A binder for this site on the HTH cro/C1-type domain-containing protein from Flavihumibacter faces a problem of mixed chemistry. It must cover a largely hydrophobic surface, spread over several helices and their connecting loops, while accommodating the charged side chains along its edge. All structures and binding effects described here are computed rather than measured.

The target sequence is: MTEEILLLIGERIRARRQEKNITLEQLANKAGVTKGLISQIENNRTVPSLPVLLSIVHCLDEDMRGFFEGLQAKMVDQKYFVIRKGETKEVSREPVKGFSYKRIFSKSVNCSAFDMELLEMKPGAARRQMVSTEAYEIKYLIQGRIEYQVDKEKFEMSEGDSLVFDGRHPHRIKNIGKSNALLLVIYLF

The starting design, a 64-residue minibinder, is: SIDEKVKKLLRQLAKGKINDEQFIDKLKKIGETNGHLNVFPYEESKEDRKLFIKFLMIYLGVPQ

Backbone model:
């Protein structure tokens, strides 16, 4: 019922920051945290500690009552959700050339959460640096051809292939095809 | 950490060892001692306290 409130925190922080015309860097500086941490929080990649959350809410000139009421007003307890193609929203992340993320749906289940996104990669798009997440990651290749690296192991995925791995292992992805690659990506936190 | 202290308090509340008002009072002391926690909106009504407590249980992963 209310577990989706947790997944909406990042969206509300972003909305309030944008309403005040504050950049990620400006908010990070005011809250005493890194720009990267604010970005991760806004994109539901991490859950801040309570002191960090309260610092951010304070920096946005919002009391905790108004912040939580706004989250609750957006919640409806439903048996199912249908997210239409036009309802996906662009996800704000540290930019990687040729990568575009759109969020389909996010939900908290018990003490865990998931984030479901579409990733589109232009031909040749790749991460130069290995990355790690605090999530179990599920990838389904809707279209194209990609190369994944997890730790020291590289492998290719073709259209229709699935990958499941612990995102704490260093990893990176590359579009090795001549067309855009499109992936369904699910993060389990 | 502050999160751990608040989790312990939420568990006491869930077990019925303290009530909502006692929880809010203790939470204020944790905030005052650590200089960071603002619980202002939850001093005014029972409904606001319930909403905030429910949020904290979800946020910190404490089952109700």
């Amino acid at each position: 019922m209310t577990e989706e409130i947790l997944l909406l925190i990042g969206e509300r922080i972003r909305a309030r920051r944008q309403e005040k015309n504050i950049t990620l860097e400006q908010l990070a500086n005011k809250a005493g945290v890194t720009k990267g941490l604010i970005s991760q929080i806004e994109n539901n990649r991490t859950v801040p500690s309570l002191p960090v959350l309260l610092s951010i809410v304070h920096c946005l000139d919002e009391d905790m009552r108004g912040f939580f009421e706004g989250l609750q007003a957006k919640m409806v307890d439903q048996k199912y959700f249908v997210i239409r193609k036009g309802e996906t929203k662009e996800v704000s992340r540290e930019p990687v050339k040729g990568f575009s993320y759109k969020r389909i749906f996010s939900k908290s289940v018990n003490c865990s959460a998931f984030d479901m996104e579409l990733l589109e990669m232009k031909p040749g798009a790749a991460r130069r640096q290995m990355v790690s997440t605090e999530a179990y990651e599920i990838k389904y290749l809707i279209q194209g051809r990609i190369e994944y690296q997890v730790d020291k192991e590289k492998f290719e995925m073709s259209e229709g292939d699935s990958l499941v791995f612990d995102g704490r292992h260093p990893h990176r992805i590359k579009n090795i095809g001549k067309s855009n690659a499109l992936l369904l990506v699910i993060y389990l936190f | 950490s502050i999160d751990e202290k608040v989790k312990k308090l939420l568990r006491q509340l869930a077990k019925g060892k303290i009530n909502d008002e006692q929880f809010i009072d203790k939470l204020k002391k944790i905030g005052e001692t650590n200089g960071h926690l603002n619980v202002f909106p939850y001093e005014e009504s029972k409904e606001d306290r319930k909403l905030f407590i429910k949020f904290l249980m979800i946020y910190l992963g404490v089952p109700q």

The binder's first helix meets target S49, L50 and P51 through I2, D3 and V6. A loop contributes L37, P41 and E44, and the third helix presents D48, L51, F52, F55, L56 and Y59. Every mutation below is in the binder, and each variant is compared with the template, the best design up to that point.

N38L+F55I+Y59E causes a large decrease in predicted affinity, and no reliable pose emerges. In the template, binder F55 lies against target I5, I9, L53, F68 and L71, while binder Y59 covers adjoining hydrophobic residues and hydrogen-bonds to the backbone of target P48. Removing both rings and bringing a carboxylate to this nonpolar surface probably costs more than the change at position 38, which had no steady contact.

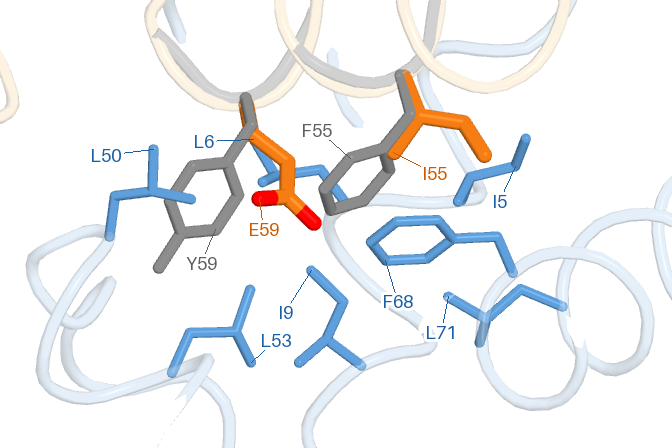
Y59E and F55I, overlaid on the earlier pose near target I9, L50, L53 and F68, with old side chains gray, new ones orange and target residues blue. Each close-up shows one of several predicted models, with close polar atoms joined by dashes; only those that persist from model to model count as bonds in the text.

P41S+D48Y+L51V+L56V also comes out far behind in the prediction, without a dependable pose. Tyrosine cannot preserve the salt bridge from binder D48 to target R65. The valines shorten side chains that reached target Q72 and L50, and serine replaces a proline resting on target M64 and R65. Any of these could contribute.

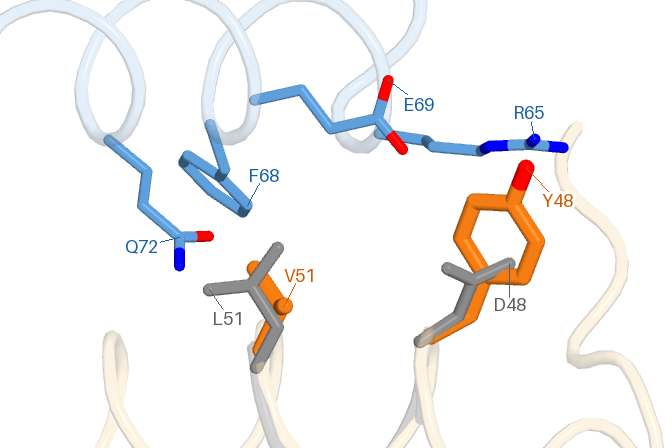
D48Y and L51V, overlaid on the earlier pose beside target R65, F68, E69 and Q72.

With D3L+F55Y+L56K, predicted affinity decreases sharply and the binder's placement is uncertain. Leucine lacks the polar group with which binder D3 can hydrogen-bond to the backbone of target L50. The other mutations add a hydroxyl and a charge at hydrophobic contacts, where both are likely to be costly to bury.

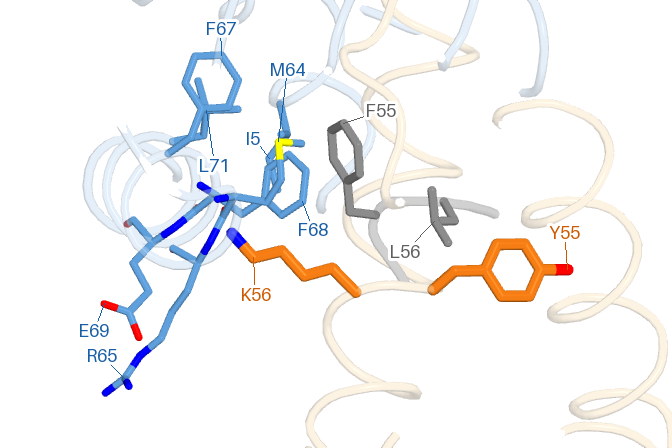
F55Y and L56K, overlaid on the earlier pose near target I5, M64, F68 and L71.

D3N+L37F+Y42E+E44R comes out behind in the prediction, though less severely, and again has no trustworthy pose. Binder E44 formed a salt bridge with target R65, which arginine cannot do. Asparagine also removes the charge beside the backbone of target L50, and phenylalanine adds bulk where binder L37 met target L50 and L54. These effects cannot be separated.

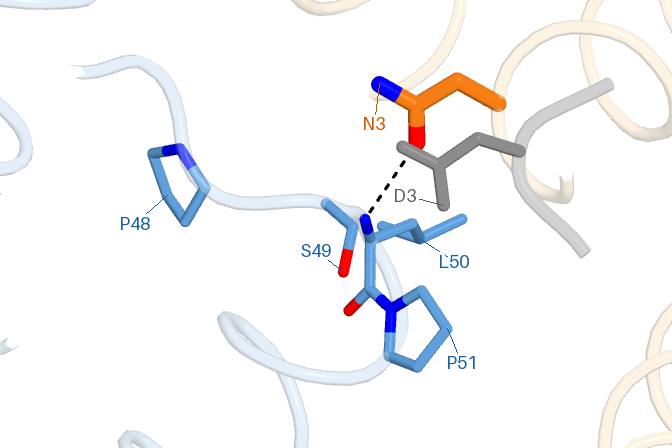
D3N beside target P48, S49, L50 and P51.

N38I+Y42L+L51M increases predicted affinity and becomes the template. Binder L51 contacted only target Q72, whereas M51 extends across target R65, F68, E69 and Q72, suggesting that a flexible, unbranched chain suits this partly polar edge. Binder I38 and L42 graze target L54 and R65 respectively, where their predecessors made no steady contact. Elsewhere, binder F52 gains target L54 and binder I58 gains target I5, although Y59 loses its packing against target P48. The improvement belongs to the set as a whole.

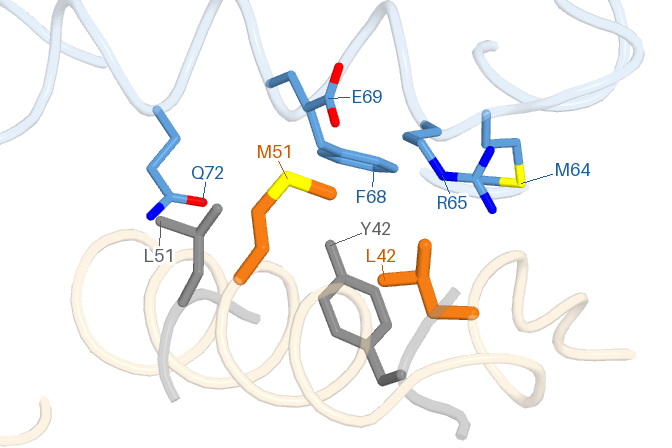
L51M and Y42L with target M64, R65, F68, E69 and Q72.

D48E+M51W+F55E+I58E falls far behind this template in the prediction and yields no reliable pose. Glutamates replace binder F55, which covered target I9, L53, F68 and M75, and binder I58, which met target I5 and M75. Burying these charges is a likely penalty. D48E retains the charge facing target R65, while the rigid tryptophan may fit poorly in methionine's place.

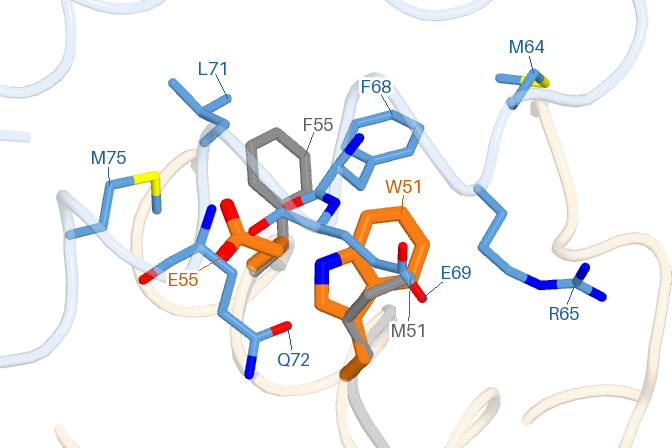
F55E and M51W, overlaid on the earlier pose near target R65, F68, L71 and M75.

For L42V+F55V+I58R, the decrease in predicted affinity is again large, and the pose is unresolved. Valine keeps position 55 hydrophobic but probably cannot span the surface that the ring covered, and arginine brings a charge toward target I5 and M75. Binder L42 had only a marginal contact to lose.

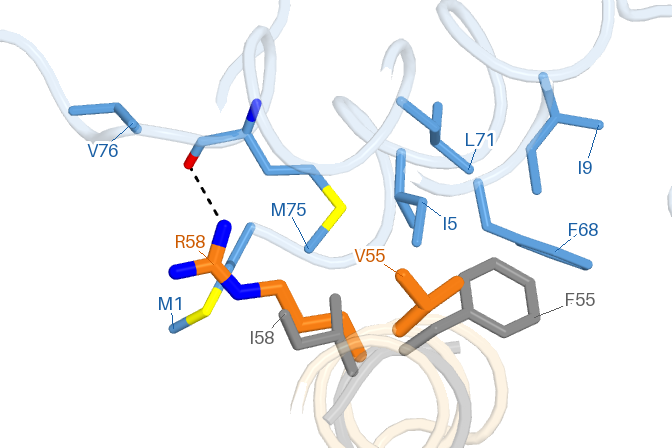
F55V and I58R near target I5, I9, F68, L71 and M75.

V6L+M51N+F52I leaves predicted affinity far lower, with no convincing placement. Asparagine is shorter and more polar than the methionine lying along target F68 and Q72, and isoleucine removes the ring that met target L54 and F68. Leucine may also crowd the binder's contact with target L50.

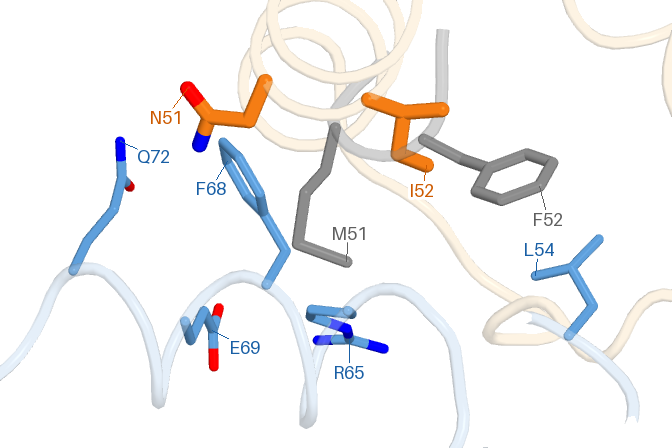
M51N and F52I near target L54, R65, F68, E69 and Q72.

K5E+E43L+K54R+I58V comes out ahead in the prediction and is carried forward. Binder V58 retains isoleucine's contacts with target I5 and M75, so the smaller side chain appears sufficient. Binder positions 5 and 43 have no steady contact before or after, and R54 gives up lysine's faint touch on target Q72 and V76. The gains appear in the binder's loop, where P41 reaches target D63 and L42 reaches target F68, perhaps through an indirect adjustment.

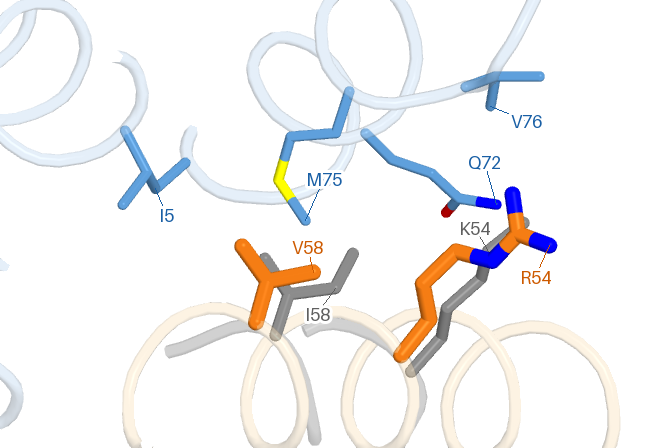
I58V and K54R with target I5, Q72, M75 and V76.

G31A+E44K+M57F increases predicted affinity and takes over as the template. None of these positions touches the target steadily before or after, as binder E44 has already lost its salt bridge. Binder P41 gains target M64, while binder L37 and F52 lose target L54 and F68 respectively. The contacts do not explain the result, though alanine in place of glycine could stabilize the binder's second helix.

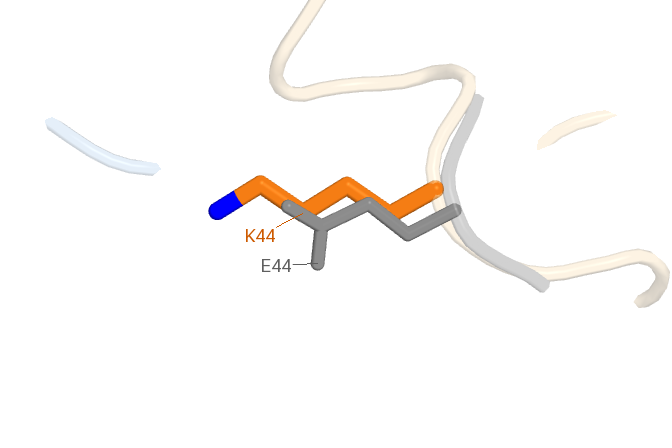
E44K, with no target residue close enough to be drawn.

I38Y+R54N+V58L leaves predicted affinity essentially unchanged, and the template is retained. Binder Y38 adds target L54 and M64 to isoleucine's contacts with target S55 and H58, and binder L58 additionally reaches target M1. Asparagine loses arginine's slight contact with target Q72 and M75. These positions seem to tolerate the changes, but broader contact brings no net benefit.

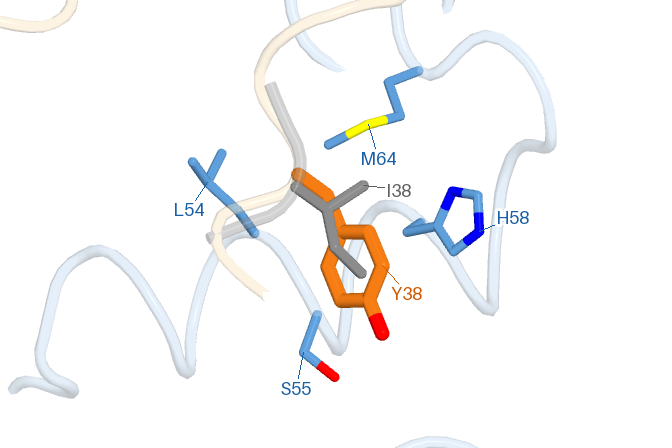
I38Y beside target L54, S55, H58 and M64.

L42K+D48P+R54Y+F55H produces a steep decrease in predicted affinity and no dependable pose. Lysine puts a charge where binder L42 met target M64 and F68. Proline removes the salt bridge to target R65 and may distort the third helix. Histidine keeps a ring at position 55, but one probably too small and polar for its surroundings.

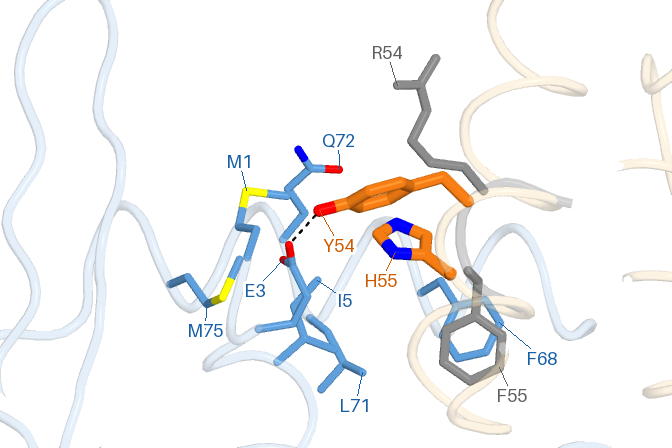
F55H and R54Y near target I5, F68, L71, Q72 and M75.

P41K+R54L+F55L ends far behind in the prediction. Binder L55 still meets target F68 and M75 but no longer reaches target I9, L53 or L71, consistent with a need for phenylalanine's size. Binder K41 abandons proline's contacts with target D63 and M64, and binder L54 only brushes target M75. Binder L37 and L42 also lose contacts, and new ones from H36 and F52 apparently do not compensate.

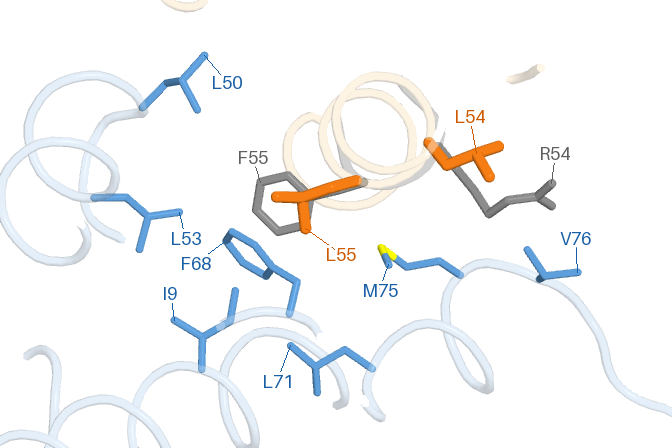
F55L and R54L near target I9, L53, F68, L71 and M75.

Predicted affinity decreases greatly with L37Y+D48W+F52Y. Binder W48 lies against target F68 and E69, forfeiting the salt bridge to target R65. Binder Y37 loses leucine's hold on target L50 and P51, and Y52 exchanges target L54 for F68. Although binder I38 gains target L54, V6 and P41 lose contacts, suggesting that the larger side chains disturb the wider fit.

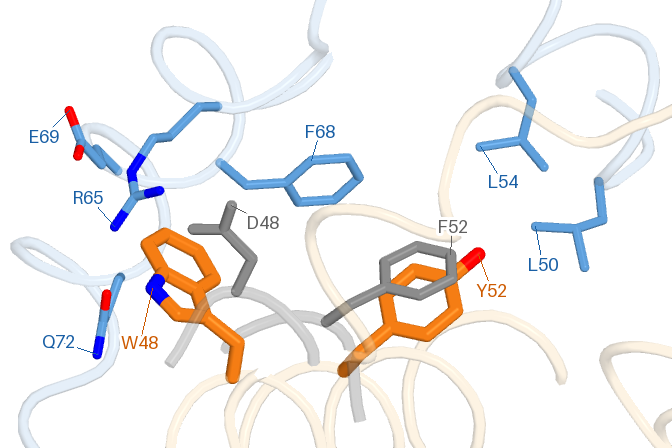
D48W and F52Y near target L50, L54, R65, F68 and E69.

V6L+P41Q+L42V comes out far behind in the prediction. Despite its size, binder L6 only skims target L50, which valine contacted firmly. Binder Q41 keeps target M64 but loses D63, while V42 preserves leucine's partners. Binder L37 leaves target L50 and P51, binder H36 reaches P51, and F52 moves from target L54 to F68. Weakened packing around target L50 is a plausible cause.

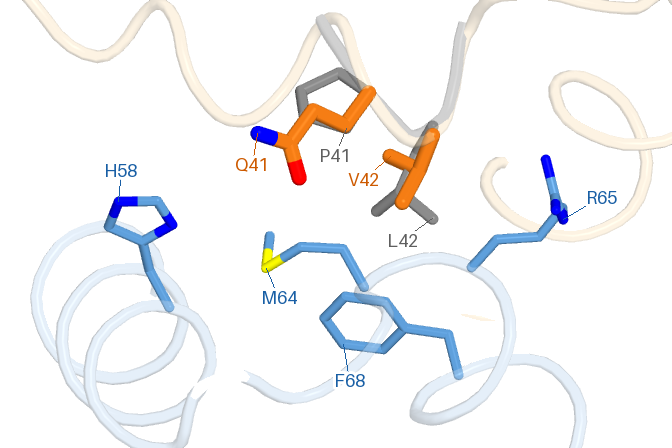
L42V and P41Q near target H58, M64, R65 and F68, with the old binder overlaid on the new pose.

The best design combines N38I+Y42L+L51M, K5E+E43L+K54R+I58V and G31A+E44K+M57F. It comes out far ahead of the starting design in the prediction, with a confidently modelled interface.

Its sequence is: SIDEEVKKLLRQLAKGKINDEQFIDKLKKIAETNGHLIVFPLLKSKEDRKMFIRFLFVYLGVPQ

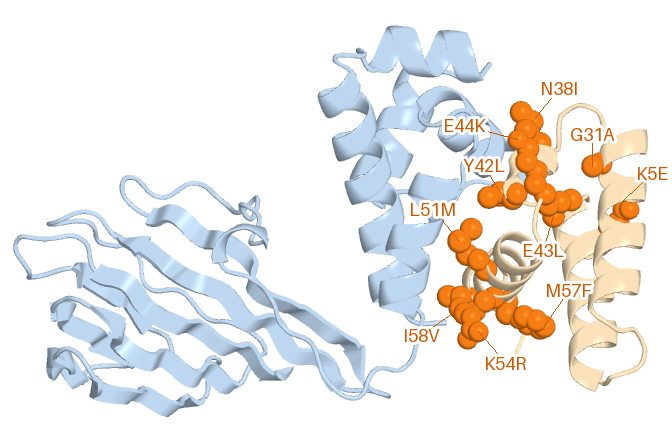
The final complex, with the target pale blue, the binder pale orange and side chains that differ from the start as orange spheres.

The predictions favor a hydrophobic center on the binder's third helix: F55 against target I9, L53, F68, L71 and M75, and Y59 alongside, hydrogen-bonded to the backbone of target P48. Binder V6, L37 and L56 provide aliphatic cover for target L50, whose backbone bonds to binder D3, and binder F52 covers target L54. At the edge, they favor aspartate at binder position 48 opposite target R65, flexible methionine at 51, and proline and leucine at 41 and 42 around target M64. Binder positions 38 and 58 accept hydrophobic side chains of varied size.

Because mutations always come in groups, these preferences remain inferences. The changes to avoid are those recurring in variants with lower predicted affinity: smaller or more polar residues at position 55, charges on the hydrophobic surface, replacement of D48 or P41, and extra bulk at positions 6 and 37.